# A nanobody against a Xanthomonadales STAS/SEC14 domain-containing protein

The target is a STAS/SEC14 domain-containing protein from Xanthomonadales.

Target sequence, possibly a single domain of the protein: MGEASFEVVGDVARFRLTGEQVLESAVQLIADAITRTKEAGLDKLLVDITGIRGIEPPGMSTRLWLMGEWARAGRGHVRTVLVVRREFIDPDRIGVIAGMNSGFISNVFETEPQALDWLLGIRGRDSSKPTSEP

Starting nanobody (VHH), numbered sequentially along the chain: QVQLQESGGGLVQPGGSLRLSCAASGLISDSLLWSWYRQAPGKERELVATTYTGLDFIQYADSVKGRFTISRDNAKNTVSLQMNSLKPEDTAVYYCNLIEFRGPREYNYWGQGTQVTVSS

Backbone model:
């Protein structure tokens, strides 16, 4: 049985998903978290799924599908970052790039500090597309 | 139940153009990953172009970039491949491939293939 938690810390919504999960329900729970963030008047969401079990790293077609679902949920209003285990990261970041081209500002990292750095950006506010770190 | 109807192949001179089309019937989802593949005699099937309805996503094989354009008509569940500046090495059977997402479930469909021959 998987567990989910949603909380707001400062101006960042945080969603954690742990335990045994099924892909379709995990994707929906994350979409719901995006919607909940938007409804709370926030534009930043950190999703931590490092603790999930029962889902294998998705292939490319599945990554495109789930990015499409999350892009639909946010409608461009919620910058979303995921914290995942390394095996879940596409080294070419095709889904992230496709999402950003469609107005869904997102990224993926192995650690919460990296994810927060990206999510909060450098003060002085970047545009809708983050710059690469040196 | 889902069927793909390919059209537009044929014989053309080098430098010429062809437009391939693939229409799907029987779909229940609008979440569609379209691809064109091709297979020349004695070679493995290769991806030519792909696009997804859920995102602004298009990918091309390096060998066709700048010459081929994939496009889709979502209302008609149709994908097209405009092939310009054709070369003899583009000669192949071209296959339409569709992955339909019904939730996370993938349903994979292949067309029967259409021959494209580029010959002087």
């Amino acid at each position: 049985m998987g567990e989910a938690s949603f909380e707001v810390v400062g101006d960042v919504a945080r969603f954690r998903l742990t335990g045994e999960q099924v892909l379709e329900s995990a994707v929906q729970l994350i979409a719901d978290a995006i919607t909940r963030t938007k409804e709370a008047g926030l534009d930043k969401l950190l999703v931590d799924i490092t603790g999930i079990r029962g889902i294998e790293p998705p292939g490319m077609s599945t990554r495109l599908w789930l990015m499409g679902e999350w892009a639909r949920a946010g409608r461009g209003h919620v910058r979303t970052v995921l914290v995942v285990r390394r095996e879940f990261i596409d080294p070419d970041r095709i889904g992230v790039i496709a999402g950003m081209n469609s107005g869904f500002i997102s990224n993926v990292f192995e650690t919460e500090p990296q994810a927060l750095d990206w999510l909060l950006g450098i003060r002085g506010r970047d545009s809708s597309k983050p710059t690469s770190e040196p | 139940q889902v069927q793909l109807q390919e059209s537009g192949g044929g014989l053309v001179q080098p430098g010429g153009s062809l437009r391939l089309s693939c229409a799907a019937s029987g779909l229940i989802s609008d979440s569609l990953l379209w691809s064109w593949y091709r297979q020349a005699p004695g070679k493995e099937r290769e991806l030519v172009a792909t696009t997804y309805t859920g995102l602004d996503f298009i990918q091309y094989a390096d060998s066709v970039k700048g010459r081929f354009t994939i496009s889709r008509d979502n209302a008609k569940n149709t994908v097209s491949l405009q092939m310009n500046s054709l070369k003899p090495e583009d000669t192949a059977v071209y296959y339409c491939n569709l992955i339909e997402f019904r939730g996370p479930r993938e349903y994979n469909y292949w067309g029967q293939g259409t021959q494209v021959t580029v010959s002087s």

Structures and effects alike are computed rather than measured, with each effect drawn from a comparison of predicted interfaces.

## 1. D56G

The binder with D56G should bind the target less avidly than the running best, which at this point is the starting design. In the binder's CDR2 loop, Asp56 rests against the target's Asn101 and Ser102 and makes a backbone hydrogen bond to Ser102. Glycine keeps the hydrogen bond, which needs no side chain, but gives up the packing. This suggests that the side chain contributes in its own right, although glycine may also loosen the loop. Asp56 stays.

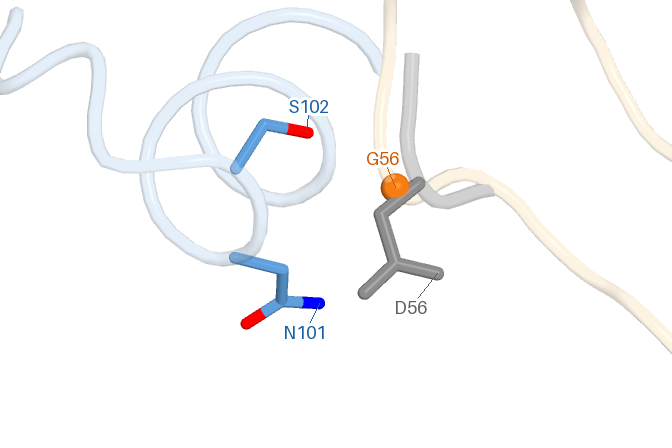
D56G is shown with the old residue in gray, the new one in orange and the target's Asn101 and Ser102 in blue. The close-ups each come from a single predicted structure, whose polar contacts are dashed; some don't hold up in repeat predictions, and the text doesn't count them.

## 2. G54D

Relative to the running best, G54D is predicted to leave the association with the target about the same. Gly54 in CDR2 only grazes the target's Gly68. Aspartate reaches farther and forms a salt bridge with the target's Arg72, but it also brings its negative charge close to that of Glu69. The attraction and repulsion plausibly offset each other, and the mutation is not kept.

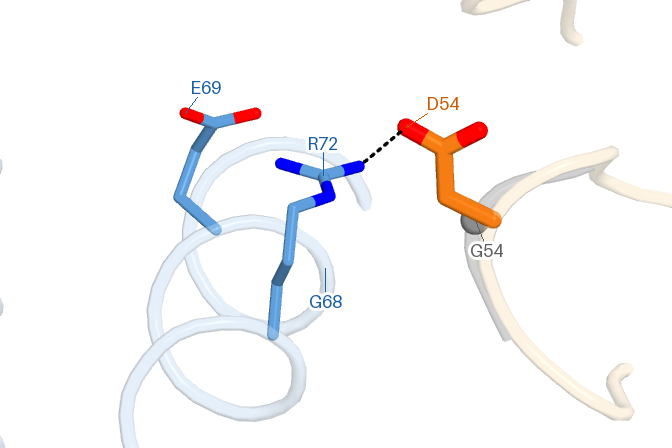
G54D is shown beside the target's Gly68, Glu69 and Arg72.

## 3. F57I

The F57I variant is predicted to show much weaker binding than the running best. Phe57 in CDR2 covers a hydrophobic patch formed by the target's helical residues Leu64, Ile94 and Ala98. With isoleucine, the binder can no longer be placed reliably on the target. Isoleucine is also nonpolar, so the patch seems to call for the reach and flat face of the ring as well. Phe57 stays.

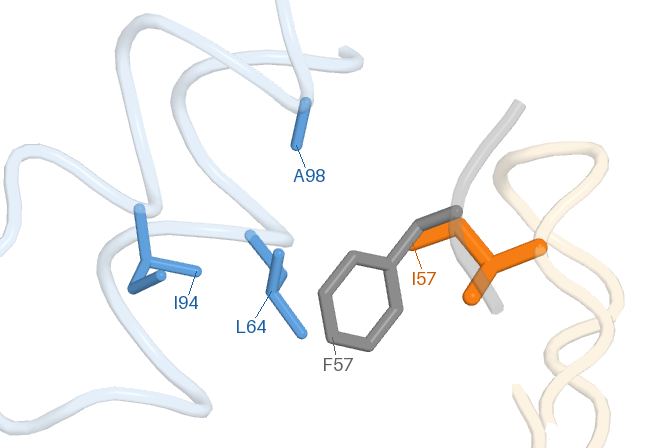
F57I is shown with the target's Leu64, Ile94 and Ala98.

## 4. G103D

The G103D mutation is thought to leave this binder far less able to bind the target. Gly103 in CDR3 makes a backbone hydrogen bond to the target's Trp65, whereas the variant has no dependable binding geometry. Glycine allows close approaches and backbone angles that other residues resist, and either could be needed for that bond. The mutation is discarded.

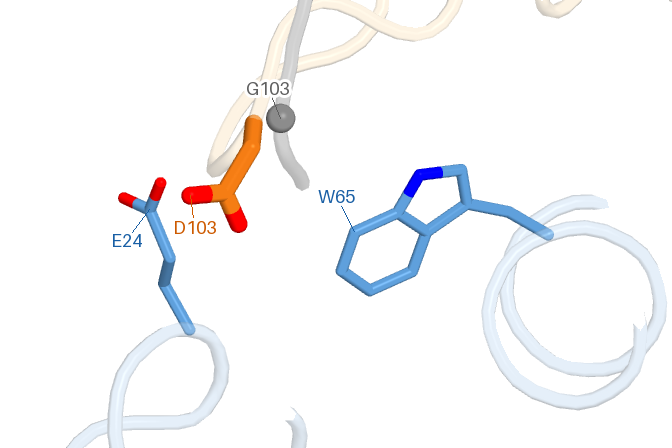
G103D, laid onto the earlier design's pose, is shown with the target's Glu24 and Trp65.

## 5. G103S

In short, G103S is expected to give far worse binding. Serine is small and neutral, yet the modelled complex again becomes uncertain, with no assurance that the hydrogen bond to the target's Trp65 survives. Charge alone therefore cannot account for both results at this position. More likely, the loop has trouble accommodating even a small side chain, and the binder keeps Gly103.

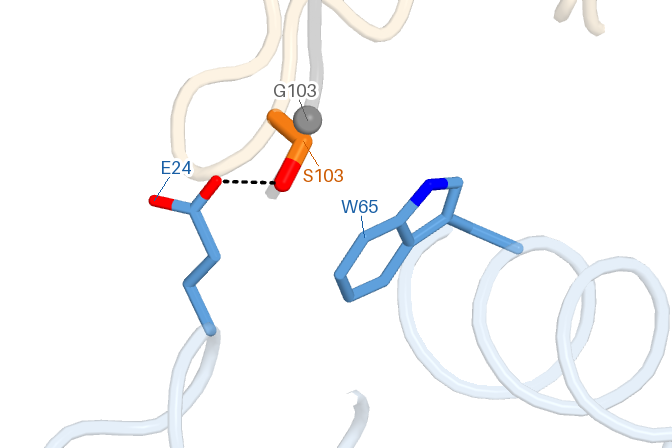
G103S is shown near the target's Glu24 and Trp65.

## 6. D56I

The binder with D56I should bind the target more avidly than the running best. Like aspartate, isoleucine lies against the target's Asn101 and Ser102 and retains the backbone hydrogen bond to Ser102. Since the partners are unchanged, the contacts alone do not explain the gain.

One reading, which also fits D56G, is that this site benefits from a side chain, and that a nonpolar one is cheaper to withdraw from water than a carboxylate. D56I is carried forward.

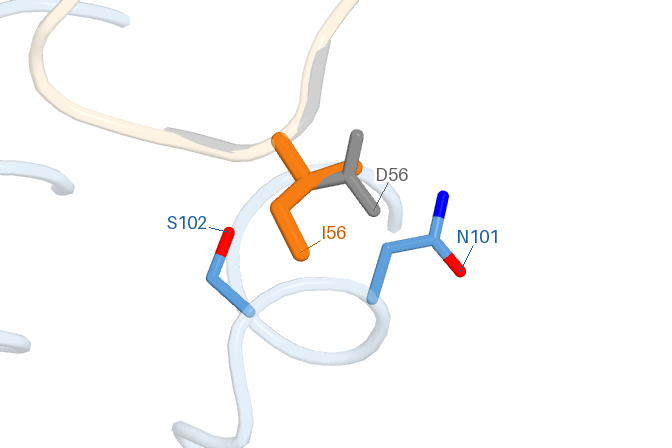
D56I is shown alongside the target's Asn101 and Ser102.

## 7. P104A

Relative to the running best, P104A is predicted to strengthen the association with the target. Pro104 in CDR3 touches the target's Glu24 and Trp65, and alanine does the same, so the cause is not evident from the contacts. Proline's ring restricts the backbone, and removing it may let the loop settle more comfortably around the neighboring Gly103. The running best becomes D56I+P104A.

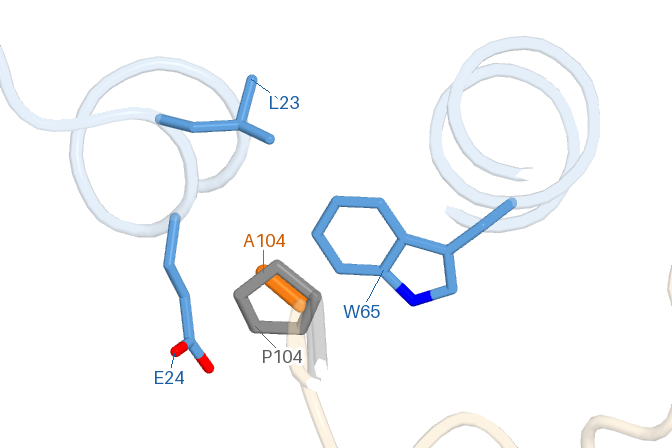
P104A is shown with the target's Leu23, Glu24 and Trp65.

## 8. Y52G

The Y52G variant is expected to bind much more weakly than the running best. Tyr52 in CDR2 lies against the target's Leu64 and Trp65, adjacent helical residues that offer a broad nonpolar surface. Glycine removes the entire side chain, and no trustworthy arrangement of the complex emerges. Lost packing is the simplest interpretation, perhaps compounded by a more flexible backbone. Tyr52 stays.

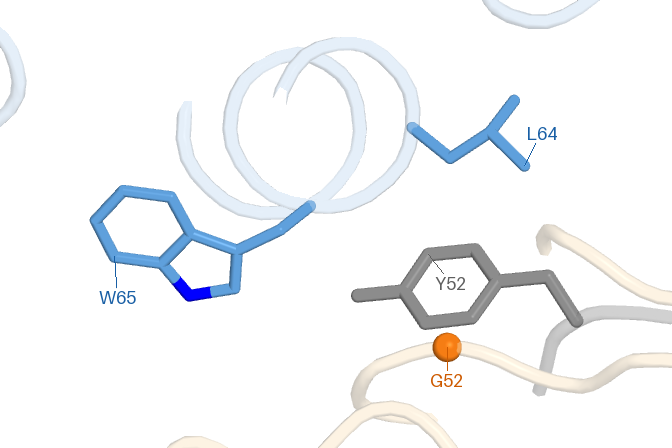
Y52G is shown beside the target's Leu64 and Trp65.

## 9. Y52K

The Y52K mutation is thought to leave the binder far less able to engage the target. Lysine still meets the target's Leu64, probably through the hydrocarbon part of its side chain, but the contact with Trp65 disappears. A thin, flexible chain with a charged tip appears to be a poor substitute for a ring that spans both residues. The mutation is not kept.

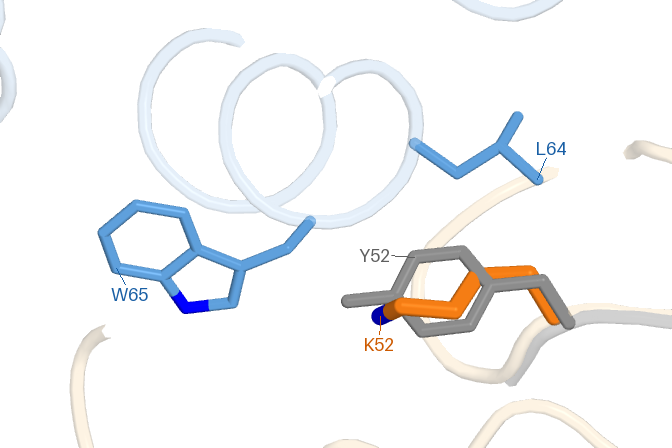
Y52K is shown with the target's Leu64 and Trp65.

## 10. Y52V

For Y52V, the prediction comes down to much worse binding. Valine is hydrophobic, which in principle suits the target's Leu64 and Trp65, but the binder's position becomes ill defined. This short, branched side chain probably cannot reach across the surface that tyrosine covers. As with F57I, nonpolar character alone seems insufficient, and the running best is unchanged.

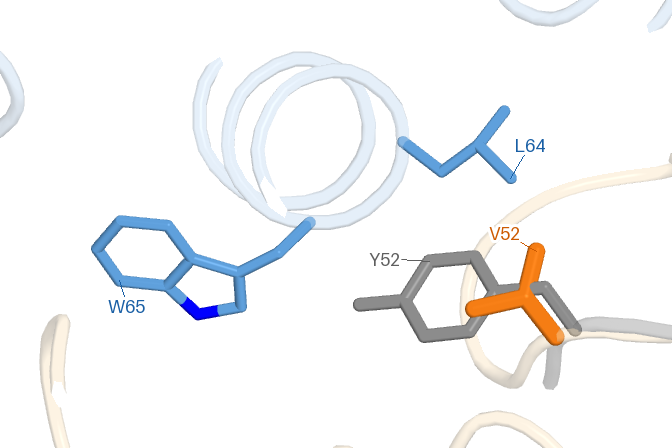
Y52V is shown near the target's Leu64 and Trp65.

## 11. Y52D

The binder with Y52D should bind far less avidly than the running best. Aspartate offers a short, strongly hydrated side chain to the target's nonpolar Leu64 and Trp65, and the prediction does not settle on a credible complex. Glycine, lysine, valine and aspartate differ widely, so the missing aromatic ring is the likeliest common cause of their losses. The binder retains Tyr52.

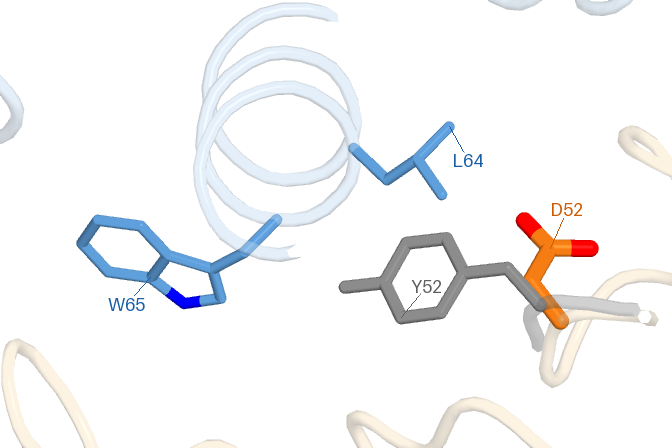
Y52D, superimposed on the earlier design's pose, is shown with the target's Leu64 and Trp65.

## 12. L55M

Relative to the running best, L55M is computed to weaken the association greatly. Leu55 in CDR2 nestles among the target's Leu64, Met67, Gly68 and Ala98. Methionine keeps hold of Met67 and Ala98 but loses Leu64 and Gly68.

The two side chains are similar in size and both nonpolar, which points to shape as the cause. Leucine's fork can apparently fill a hollow that an unbranched chain lines only in part. Leu55 stays.

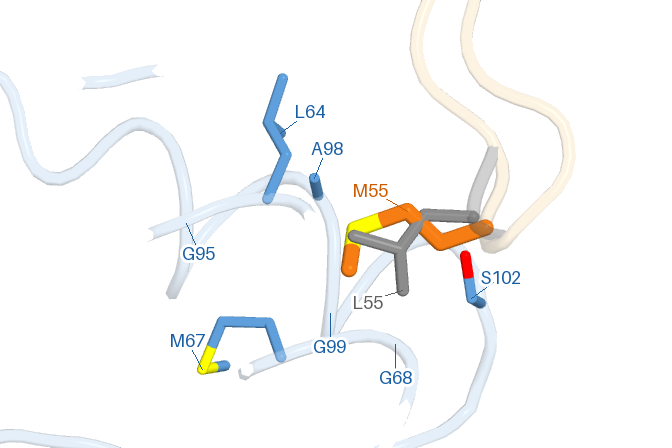
L55M is shown among the target's Leu64, Met67, Gly68, Gly95, Ala98, Gly99 and Ser102.

## 13. F101V

The F101V variant is predicted to show weaker binding than the running best. Phe101 in CDR3 sits against the target's Ser61 and Trp65. Valine keeps both partners, but contacts shift elsewhere. The binder's Ala104 now touches the target's Leu23, and its Glu106 gains a hydrogen bond to the backbone of the target's Thr62. Meanwhile, the binder's Leu33 and Ile56 lose their packing against the target's Leu64 and Ser102, respectively.

The smaller side chain may let the binder tilt, with the new contacts failing to repay the lost ones. The mutation is dropped.

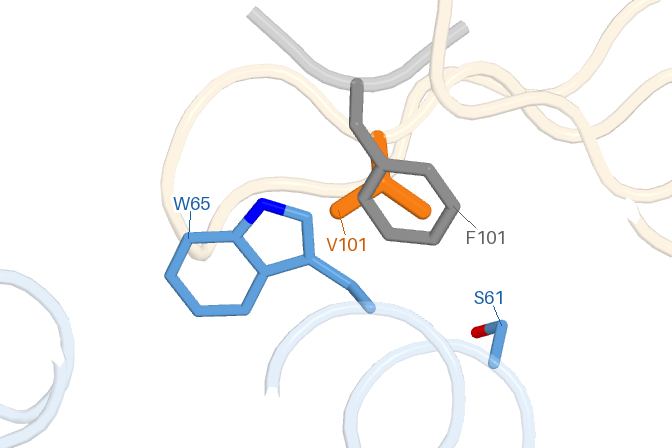
F101V is shown beside the target's Ser61 and Trp65.

## 14. E106Y

The E106Y mutation is expected to leave this binder much less able to bind the target. Glu106 in CDR3 forms hydrogen bonds with the target's Ser61 and Thr62, whose hydroxyl groups make natural partners for a carboxylate. With tyrosine, the docking is too uncertain to interpret. Tyrosine can also form hydrogen bonds, but a neutral hydroxyl on a bulky ring probably cannot reproduce this arrangement. Glu106 stays.

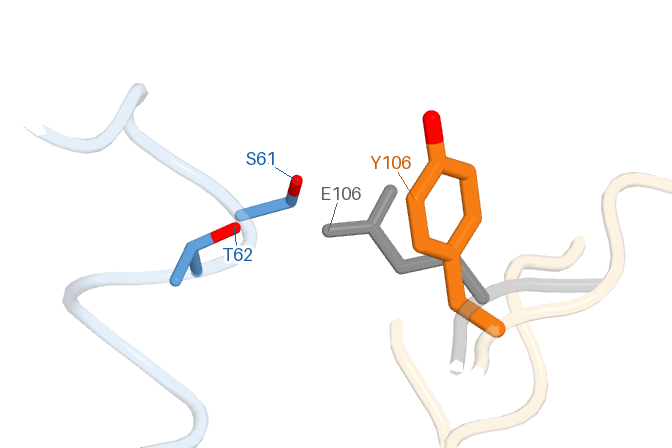
E106Y, laid onto the earlier design's pose, is shown with the target's Ser61 and Thr62.

## 15. F101W

Put briefly, the forecast for F101W is far worse binding. Tryptophan keeps the contacts with the target's Ser61 and Trp65 and extends to Thr62, while the binder's Glu106 loses its hydrogen bond to that same threonine. The larger ring may thus crowd out a valuable polar interaction. Since the smaller valine also fares worse, phenylalanine appears well matched to the space, and it is retained.

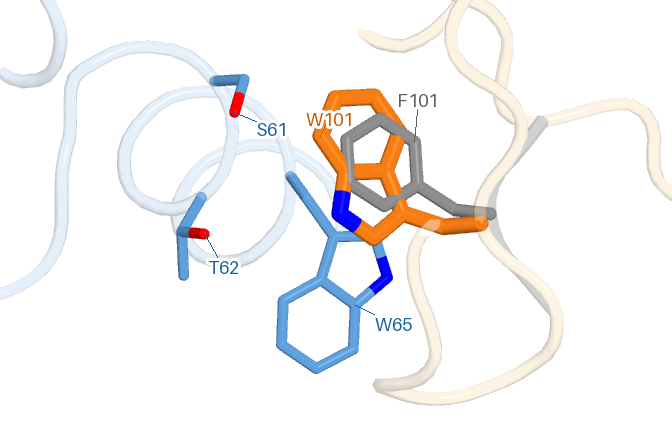
F101W is shown with the target's Ser61, Thr62 and Trp65.

## 16. G54K

The binder with G54K should bind the target more avidly than the running best. Lysine, like glycine, only brushes the target's Gly68, so no new contact accounts for the improvement. A longer-range attraction to the target's Glu69 is conceivable and would fit the lack of gain with aspartate. However, the target's positive Arg72 is also nearby, which leaves that explanation tentative. G54K is carried forward.

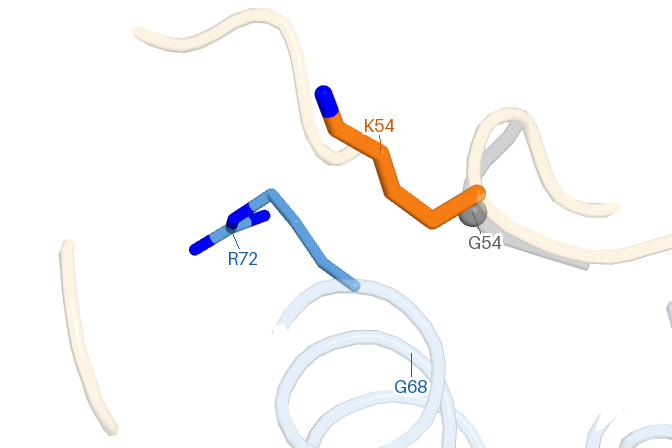
G54K is shown near the target's Gly68 and Arg72.

## 17. E106G

Relative to the running best, E106G is predicted to weaken the association sharply. Glycine removes the carboxylate that bonds to the target's Ser61 and Thr62, and the binding mode becomes doubtful. Excess bulk cannot be the problem here, so the loss of glutamate's hydrogen bonds is the more economical explanation for both this variant and E106Y. The binder keeps Glu106.

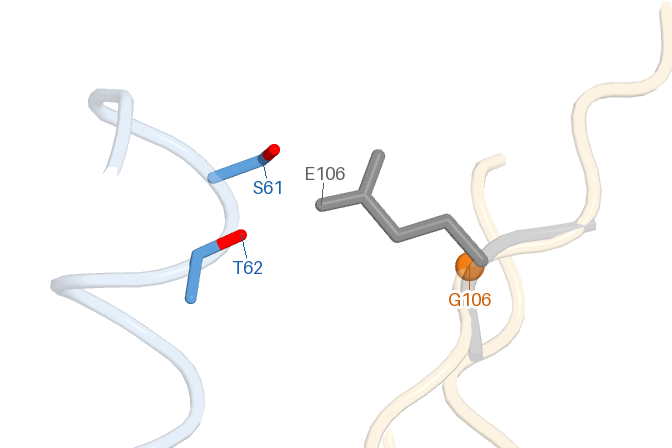
E106G, superimposed on the earlier design's pose, is shown with the target's Ser61 and Thr62.

## 18. F57D

The F57D variant is expected to show far weaker binding than the running best. It replaces the ring lying on the target's Leu64, Ile94 and Ala98 with a short, charged group, and no convincing complex results. Burying a carboxylate there should be costly, but the similar outcome of F57I suggests that losing the ring is damaging enough by itself. Phe57 stays.

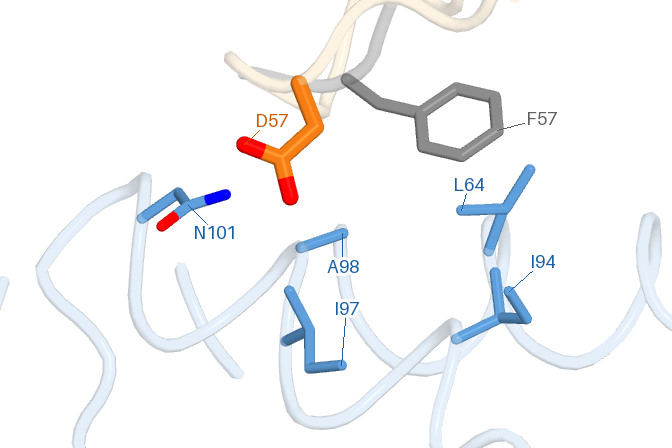
F57D, laid onto the earlier design's pose, is shown with the target's Leu64, Ile94, Ile97, Ala98 and Asn101.

## The final design

The best design overall is G54K+D56I+P104A. Its interface is modelled with confidence, and it is predicted to bind far better than the starting nanobody.

Final sequence: QVQLQESGGGLVQPGGSLRLSCAASGLISDSLLWSWYRQAPGKERELVATTYTKLIFIQYADSVKGRFTISRDNAKNTVSLQMNSLKPEDTAVYYCNLIEFRGAREYNYWGQGTQVTVSS

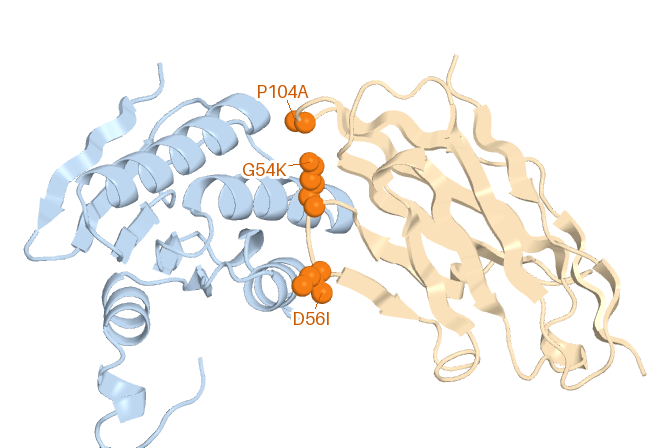
The whole final complex is shown with the target in pale blue, the binder in pale orange and the side chains of G54K+D56I+P104A as orange spheres.

## What this target wants from a binder

The predictions favor closely fitted, largely nonpolar side chains around the target's Leu64 and Trp65. In CDR2, these are an aromatic Tyr52 spanning both residues, a branched Leu55 among Leu64, Met67, Gly68 and Ala98, and an aromatic Phe57 over Leu64, Ile94 and Ala98. Leu33 in CDR1 also meets the target's Ser61 and Leu64, though its importance is untested.

In CDR3, they favor the medium-sized ring of Phe101 against the target's Ser61 and Trp65, Gly103 with its backbone bond to Trp65, and the carboxylate of Glu106 bonded to Ser61 and Thr62.

The predicted gains come from positions next to these anchors, with little change in contacts: lysine at binder position 54, isoleucine at 56 and alanine at 104. The models disfavor removing the aromatic rings, enlarging Phe101, exchanging Leu55 for an unbranched chain, adding a side chain at 103, stripping the one at 56 or giving up the carboxylate at 106. At the anchors, even conservative mutations are expected to cost affinity.